The target is an RHS repeat protein from a Gammaproteobacteria bacterium: MPLNNQESSNGRLVQETSATTDQVTYTYNARDLLESVTNGRNQQRQFEYDELGRIKSWTDPDGTVAYTYDTNSNVLTVIDESGTMTHEYDKLNRVTQYTDTQGNTLQYAYDEVGNLVTLTYPDGKQVHYDYTLA

The starting antibody Fv, with heavy (H:) and light (L:) chains each numbered sequentially: VH: EVQLQQSGPELVKPGASVKVSCKASGYLSDDSFIYWVKQNHGESLEWIAYIIVVIDKIFYNQKFQGKATVTLDKSSSTAFMHLNSLTSEDSAVYYCARRDNLLMFWGQGTLVTVSA VL: QAVVTQESALTTSPGETVTLTCRSSTGAITTSNAVNWVQEKPDHLFSGLIGVNNKRNPGVPARFSGSLTGDKAVLTITGAQTEDEAIYFCALYYKGQRVFGGGTKLTVL

Folding the sequences together gives this model.
């Protein structure tokens, strides 16, 4: 339950104070996108955006996470110091492959109406899904 | 095959500045990181800074804030490190390293000697 | 501040299996620490050996392998050779920091 909120001249929330006197502050970039969130312990998460307003990266005390996108704004990669996760998509923007930071892949196949019909695990084992029409 | 080529050794006086270059072979992929590392007299290693290439963002070890300035020229695939206000404590071998596809590649090192 | 600890020195013989360890003061080493291994040979010649996720660099012999075992990261040389005499560093990432171990000097007699 917040006891005190403050706003900038543009009406954006810039500070929130809880009943425990924890203070959370917010800043915004020139495009009115959330730029930072800082808690009462001075721990900050900072956000950066690409030209389309999509999250390009965020940074907090634990590190930085970066994103890349395809032309349809699907997330292609998620990148940090521990590794890279990658995704592949079909023409309907459905994920067809996911690769984890260890190089293990999951593969997805769909029917003509968009139902997942096959999940393939890194060892080649498959789960098949059958959908009943009435 | 050489992945990183650094500029040659530097002998400079106290108070001077030095600029070390690090040219990567090939282009820098989106998941590339560039690191700068100092090797001290006791053979210990300290990181100085790193660059996340895809977002063009540079992070510094706080110990080197104000001492080192790192830049990246993507068109030439060349990273630069500028060290200012040099003292004898800055005498060391400086390396660049590249993380590419989760693998680490090291430059040959640049000896910087600060001598009165 | 994270401290990374390695054996200061190890001695082995050609053909023997030797294990180098890497420990963190912050707790168990996991894949999120992005551990990698680098070899230093004479005249400050550094070569990456084992990248993040225990992937070997191109040209690194198969006798080198990396793993996470228990709370530590481990570099194993199966069938050590005389040219493996070098200093081996591990490096890890922790909360915005890249930290190097002190290095292990491996002697192959």
């Amino acid at each position: 339950m917040p006891l005190n909120n403050q706003e900038s001249s543009n009406g954006r929330l810039v500070q929130e104070t809880s009943a425990t006197t924890d203070q959370v502050t917010y800043t915004y970039n020139a495009r009115d996108l959330l730029e930072s969130v800082t808690n009462g312990r001075n721990q900050q998460r900072q956000f950066e955006y690409d030209e389309l307003g999509r999250i390009k990266s965020w940074t907090d005390p634990d590190g930085t996470v970066a994103y890349t996108y395809d032309t349809n704004s699907n997330v292609l990669t998620v990148i940090d110091e521990s590794g890279t996760m990658t995704h592949e998509y079909d023409k309907l923007n459905r994920v067809t492959q996911y690769t984890d930071t260890q190089g293990n892949t999951l593969q997805y196949a769909y029917d003509e109406v968009g139902n997942l019909v096959t999940l393939t695990y890194p060892d080649g084992k498959q789960v098949h899904y059958d959908y009943t029409l009435a | 095959e050489v992945q990183l080529q650094q500029s040659g050794p530097e002998l400079v006086k106290p108070g001077a500045s030095v600029k070390v270059s690090c040219k990567a072979s090939g282009y820098l992929s989106d998941d590339s990181f560039i690191y700068w590392v100092k090797q001290n007299h006791g053979e210990s290693l300290e990181w100085i800074a790193y660059i996340i290439v895809v977002i063009d963002k540079i992070f510094y070890n706080q110990k080197f804030q104000g001492k080192a300035t790192v830049t990246l020229d993507k068109s030439s695939s060349t990273a630069f490190m500028h060290l200012n206000s040099l003292t004898s404590e800055d005498s060391a071998v400086y390396y660049c390293a590249r993380r590419d596809n989760l693998l680490m590649f090291w430059g040959q090192g640049t000896l910087v000697t600060v001598s009165a | 501040q994270a401290v990374v600890t390695q054996e200061s020195a190890l001695t082995t013989s050609p053909g023997e299996t030797v294990t180098l360890t890497c420990r963190s003061s912050t707790g168990a080493i996991t894949t999120s620490n992005a551990v990698n291994w680098v070899q230093e040979k004479p005249d400050h010649l550094f070569s990456g050996l084992i990248g993040v996720n225990n992937k070997r660099n191109p040209g690194v012999p198969a006798r080198f392998s990396g793993s996470l075992t228990g709370d530590k990261a481990v570099l194993t040389i199966t069938g050590a050779q005389t040219e493996d005499e070098a200093i081996y560093f591990c490096a890890l990432y922790y909360k915005g920091q890249r930290v190097f171990g002190g290095g292990t000097k491996l002697t192959v007699l």

All structures and outcomes here are computed rather than measured, and real binding may differ.

H:Leu102, in CDR-H3, rests against target Gly83. What does H:L102T do to predicted affinity?

Result: It raises it, and this design becomes the running best. H:Thr102 only grazes target Thr101. A smaller, more polar side chain may suit these target loops, though the contacts alone do not explain the gain.

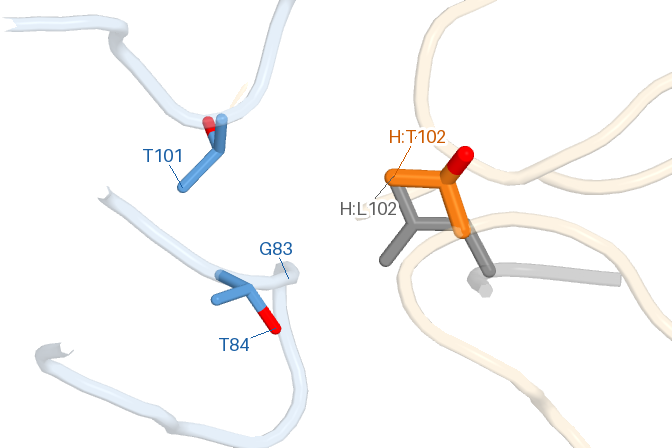
H:L102T, with the old side chain gray, the new one orange, and target Gly83, Thr84 and Thr101 blue. The close-ups each come from a single predicted structure, whose polar contacts are dashed; only those that persist from model to model count as bonds in the text.

H:Ile52, in CDR-H2, lies against target Thr64. Does H:I52N weaken the interaction?

Result: Yes, the predicted interaction is far weaker, and isoleucine stays. The binder cannot be placed reliably. Polar asparagine probably fails to reproduce the hydrophobic packing on this strand.

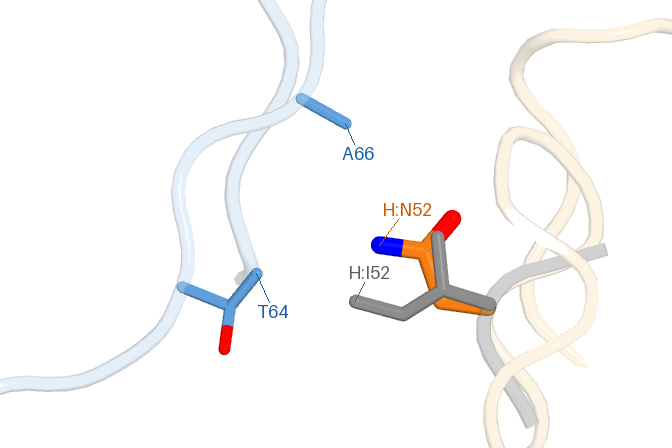
H:I52N beside target Thr64 and Ala66.

H:Val54, also in CDR-H2, brushes target Ala66, Thr68 and Ile79. Following H:V54Q, how does the binder compare with the running best?

Result: It is predicted to bind worse, so valine remains. Its position on the target is uncertain, but a longer, polar side chain plausibly suits this largely nonpolar patch poorly.

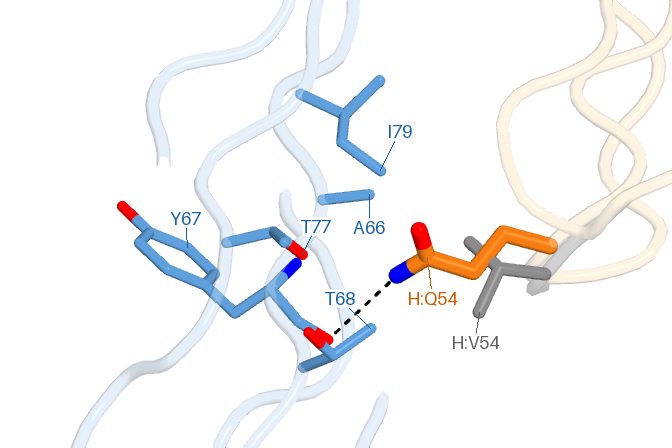
H:V54Q near target Ala66, Thr68 and Ile79.

H:Phe33, in CDR-H1, contacts target Ile79 and Glu81. What does H:F33Y do to affinity?

Result: Predicted affinity is about unchanged, and the replacement is dropped. H:Tyr33 touches Glu81 but not Ile79. H:Val54 now meets Ile79 and H:Asp31 meets target Thr84, while H:Arg99 loses its hydrogen bond to the Glu81 backbone. These changes may cancel.

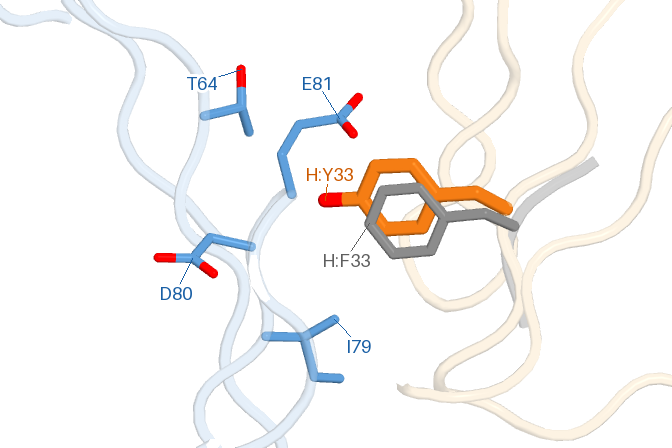
H:F33Y with target Ile79, Asp80 and Glu81.

Does H:F33N, which removes that same ring from target Ile79 and Glu81, weaken the interaction?

Result: No, the modelled interaction is essentially unaffected, and phenylalanine stays. H:Asn33 hydrogen-bonds to Glu81 and H:Val54 reaches Ile79, perhaps offsetting the bonds lost from H:Arg99 and L:Tyr93 to the backbones of target Glu81 and Asp62. An aromatic ring seems dispensable here.

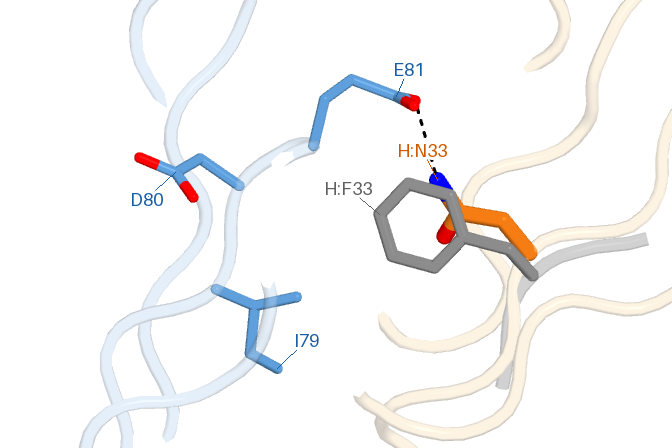
H:F33N with target Ile79, Asp80 and Glu81.

L:Tyr93, in CDR-L3, leans on target Glu81 and hydrogen-bonds to the backbone of target Asp62. Following L:Y93F, how does binding compare with the running best?

Result: Predicted binding is better, and the replacement is kept. L:Phe93 gives up the hydrogen bond but fits against target Asp62, Gly63 and Glu81. H:Asp31 and H:Val54 also gain contacts with target Thr84 and Ile79, respectively. In this particular design, the added packing seems to outweigh the lost bond.

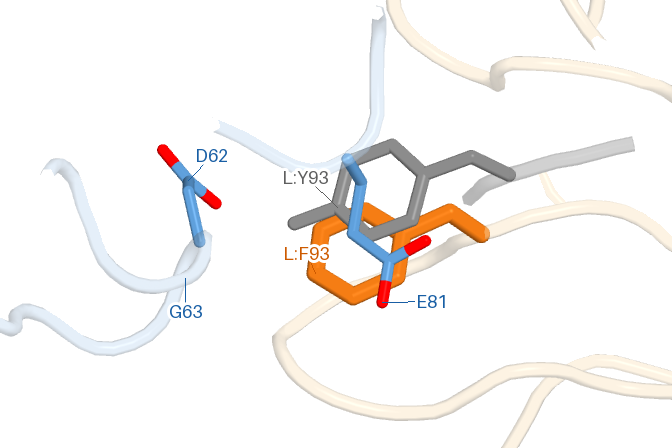
L:Y93F beside target Asp62, Gly63 and Glu81.

H:Val54 now sits against target Ile79. What does H:V54K do to affinity?

Result: It sharply lowers predicted affinity and is discarded. No dependable model of the complex emerges. Like glutamine, lysine probably brings a polar group, this time charged, to a surface that favors hydrocarbon.

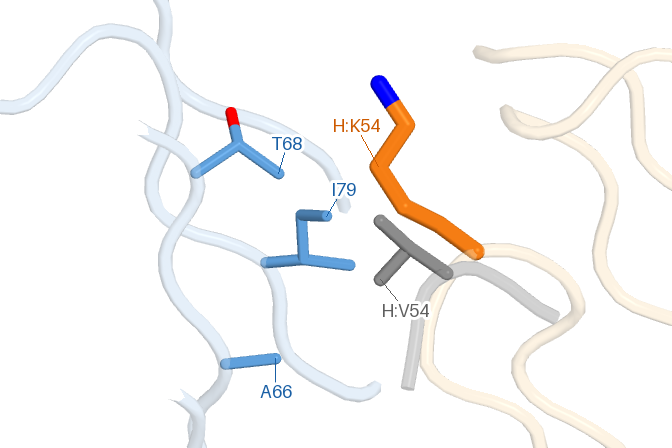
H:V54K near target Ala66, Thr68 and Ile79.

L:Gly96, in CDR-L3, skims target Pro61, Asp62 and Gly63. Does L:G96H weaken the interaction?

Result: No, the predicted interaction tightens, giving a new running best. L:His96 hydrogen-bonds to the target backbone at Asp60 and Gly63 and nestles against Pro61 and Gly63. This grip on the loop likely outweighs the packing lost between H:Phe33 and target Asp80, and between H:Lys57 and target Glu48.

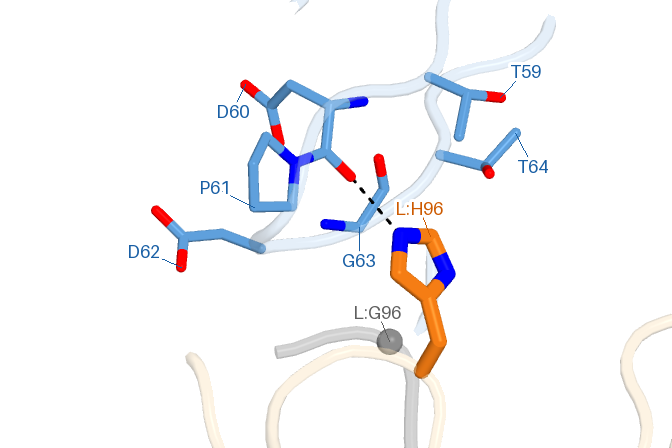
L:G96H with target Asp60, Pro61, Asp62 and Gly63.

L:Ala34, in CDR-L1, touches target Glu81. Following L:A34N, how does the binder compare with the running best?

Result: It is expected to bind comparably and is not adopted. L:Asn34 reaches target Ser82 as well as Glu81, but the L:Thr31 backbone loses a hydrogen bond to Ser82, apparently an even trade.

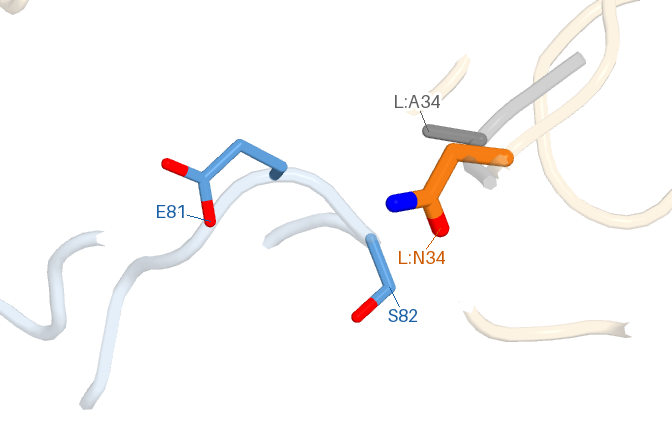
L:A34N beside target Glu81 and Ser82.

H:Ser29 and H:Met104 make no lasting target contact, L:Ala34 touches target Glu81, and L:Lys55, in CDR-L2, hydrogen-bonds to the backbone of target Gln102. What do H:S29G, H:M104F, L:A34N and L:K55L together do to affinity?

Result: They raise predicted affinity, and all four carry forward. L:Asn34 meets target Glu81 and Ser82, L:Leu55 lies against Gln102, and H:Gly29 and H:Phe104 have no stable target partner. H:Asn101 gains a hydrogen bond to the backbone of target Thr101, against which H:Thr102 now packs. H:Phe33 loses its packing on Glu81, and the bonds from H:Arg99 to Glu81 and L:Thr31 to Ser82 disappear. CDR-H3 may be better seated, but no single replacement can be credited.

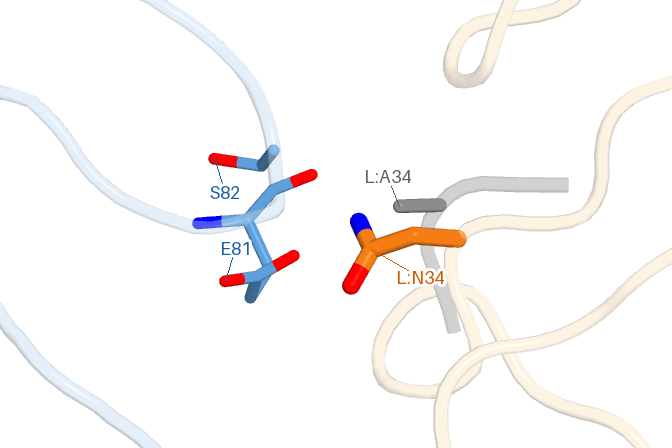
L:A34N, one of the four replacements, with target Glu81 and Ser82.

H:Asn101, in CDR-H3, hydrogen-bonds to the target backbone at Thr84 and Thr101. Does H:N101T weaken the interaction?

Result: Yes, it weakens the computed interaction, so asparagine stays. H:Thr101 merely brushes target Gly83 and Thr84, probably being too short to bridge the two backbone sites. H:Thr102 and L:Asn53 also lose their packing on target Thr101 and Gln102, although H:Arg99 and L:Phe93 regain contacts elsewhere.

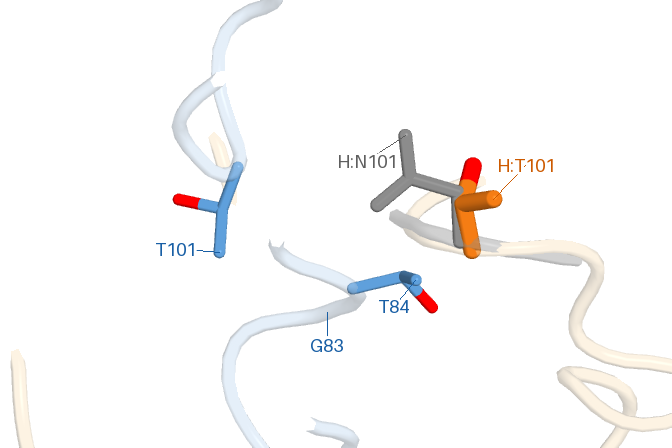
H:N101T near target Gly83, Thr84 and Thr101.

L:His96 holds target Asp60, Pro61 and Gly63. Following L:H96G, how does binding compare with the running best?

Result: Predicted binding is worse, and histidine is retained. Glycine scarcely reaches Pro61. H:Phe59 leaves target Thr59, and L:Lys95 loses its salt bridge to target Asp62, suggesting that histidine also steadies nearby contacts.

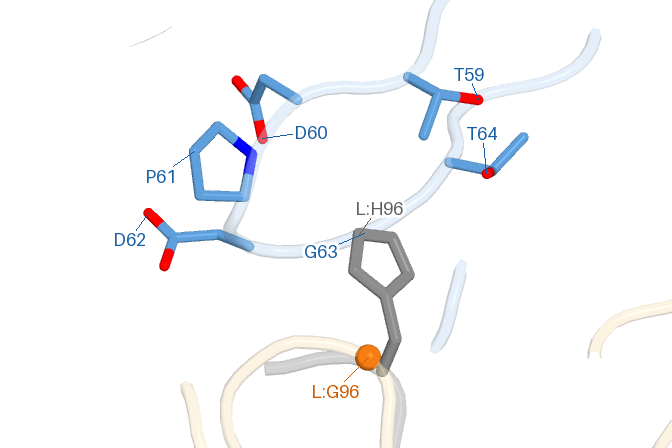
L:H96G with target Asp60, Pro61, Asp62 and Gly63.

H:Val54 still rests on target Ile79. What does H:V54L do to affinity?

Result: It leaves predicted affinity about the same, and valine stays. H:Leu54 contacts target Ala66 and Thr68 instead, while L:Phe93 picks up target Asp62. Taken with glutamine and lysine, this suggests that nonpolar character matters more here than exact size.

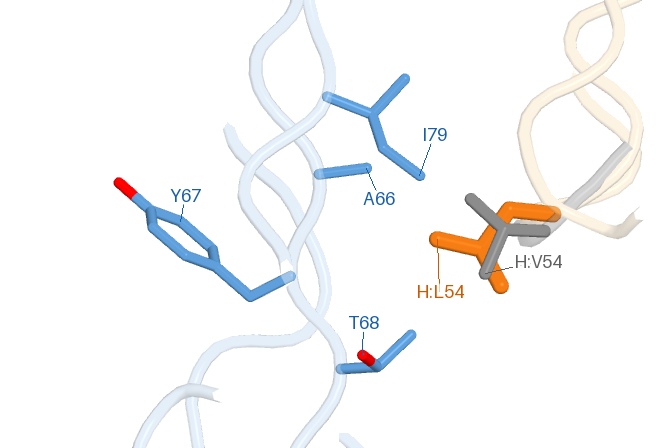
H:V54L near target Ala66, Thr68 and Ile79.

H:Phe33 and H:Val54 contact target Ile79, H:Asn101 bonds to target Thr84 and Thr101, and L:His96 grips target Asp60, Pro61 and Gly63. Does combining H:F33R, H:V54I, H:N101V and L:H96K weaken the interaction?

Result: Yes, the predicted interaction weakens greatly, and none is kept. The bound arrangement is uncertain. Losing the asparagine and histidine hydrogen bonds is a plausible cause, as is a charge beside Ile79, but the effects cannot be separated.

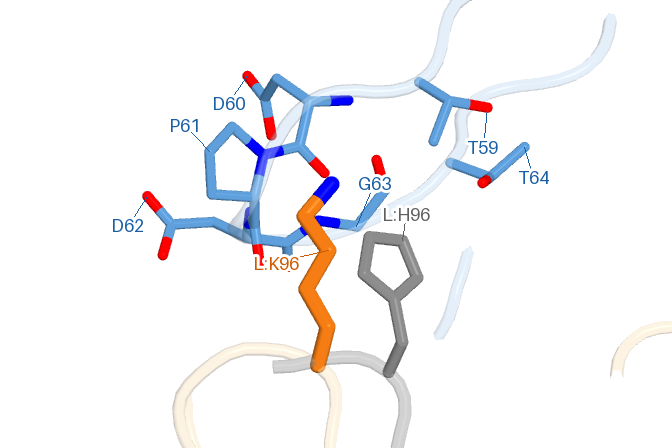
L:H96K, laid onto the earlier design's pose, with target Asp60, Pro61, Asp62 and Gly63.

H:Asp31 contacts target Ile79 and Thr84, H:Tyr50 grazes target Glu81, and H:Ile55 covers target Lys56, Ser57 and Ala66. H:Arg99 lies against Glu81 and bonds to the backbone of target Asp80. Following H:D31F, H:Y50F, H:I55L and H:R99Y, how does the binder compare with the running best?

Result: It is predicted to bind far worse and is set aside, with no trustworthy structure to inspect. Removing arginine from beside two acidic residues may be costly, though any of the four could contribute.

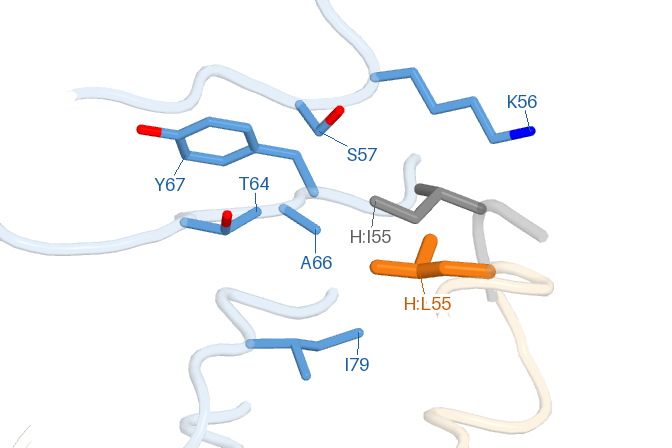
H:I55L, one of the four replacements, with target Lys56, Ser57 and Ala66.

L:Phe93 rests on target Gly63 and Glu81. What does L:F93Y do to affinity?

Result: Predicted affinity is essentially unchanged, and phenylalanine stays. L:Tyr93 keeps Glu81 and trades the Gly63 contact for a hydrogen bond to the backbone of target Asp62. Phenylalanine's earlier advantage therefore seems to depend on the surrounding residues.

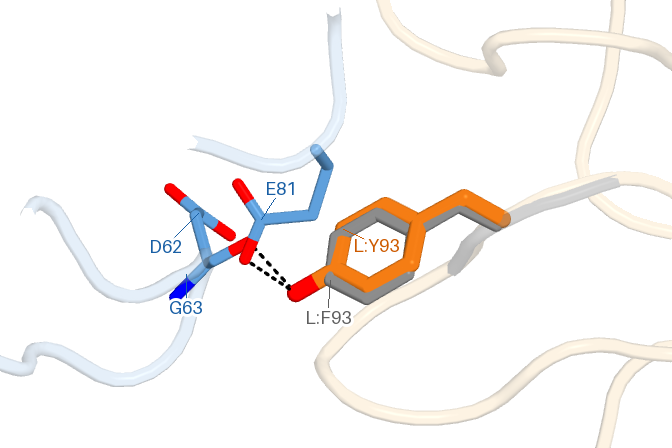
L:F93Y beside target Asp62, Gly63 and Glu81.

The overall best design carries H:S29G, H:L102T, H:M104F, L:A34N, L:K55L, L:Y93F and L:G96H. It has a confidently modelled interface and is predicted to bind far better than the start.

Its sequence: VH: EVQLQQSGPELVKPGASVKVSCKASGYLGDDSFIYWVKQNHGESLEWIAYIIVVIDKIFYNQKFQGKATVTLDKSSSTAFMHLNSLTSEDSAVYYCARRDNTLFFWGQGTLVTVSA VL: QAVVTQESALTTSPGETVTLTCRSSTGAITTSNNVNWVQEKPDHLFSGLIGVNNLRNPGVPARFSGSLTGDKAVLTITGAQTEDEAIYFCALFYKHQRVFGGGTKLTVL

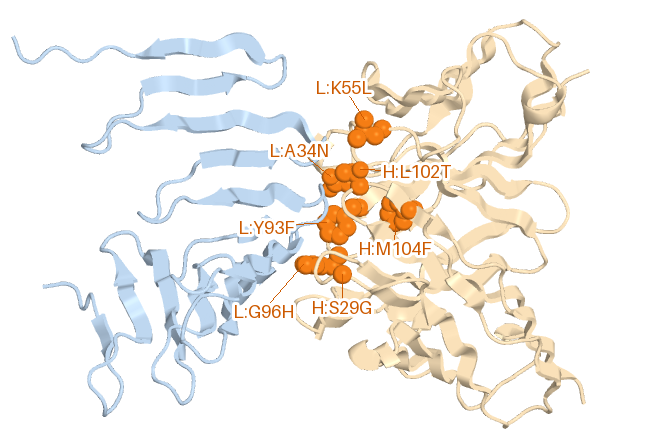
The final complex, with the target pale blue, the binder pale orange and side chains that differ from the start as orange spheres.

Against this target, the predictions favor nonpolar side chains on the strands: H:Ile52 on target Thr64, and valine or leucine at H:54 near target Ala66 and Ile79. They also favor polar side chains that reach exposed backbone, with L:His96 at target Asp60 and Gly63 and H:Asn101 at target Thr84 and Thr101, and they prefer threonine to leucine at H:102. H:Ile55, H:Arg99 and the salt bridges from H:Lys57 and L:Lys95 to target Glu48 and Asp62 also belong to the modelled interface, though none is tested alone. H:33 tolerates phenylalanine, tyrosine or asparagine, and L:93 accepts phenylalanine or tyrosine in the final design. The predictions argue against asparagine at H:52, long polar or charged side chains at H:54, and shortening L:His96 or H:Asn101.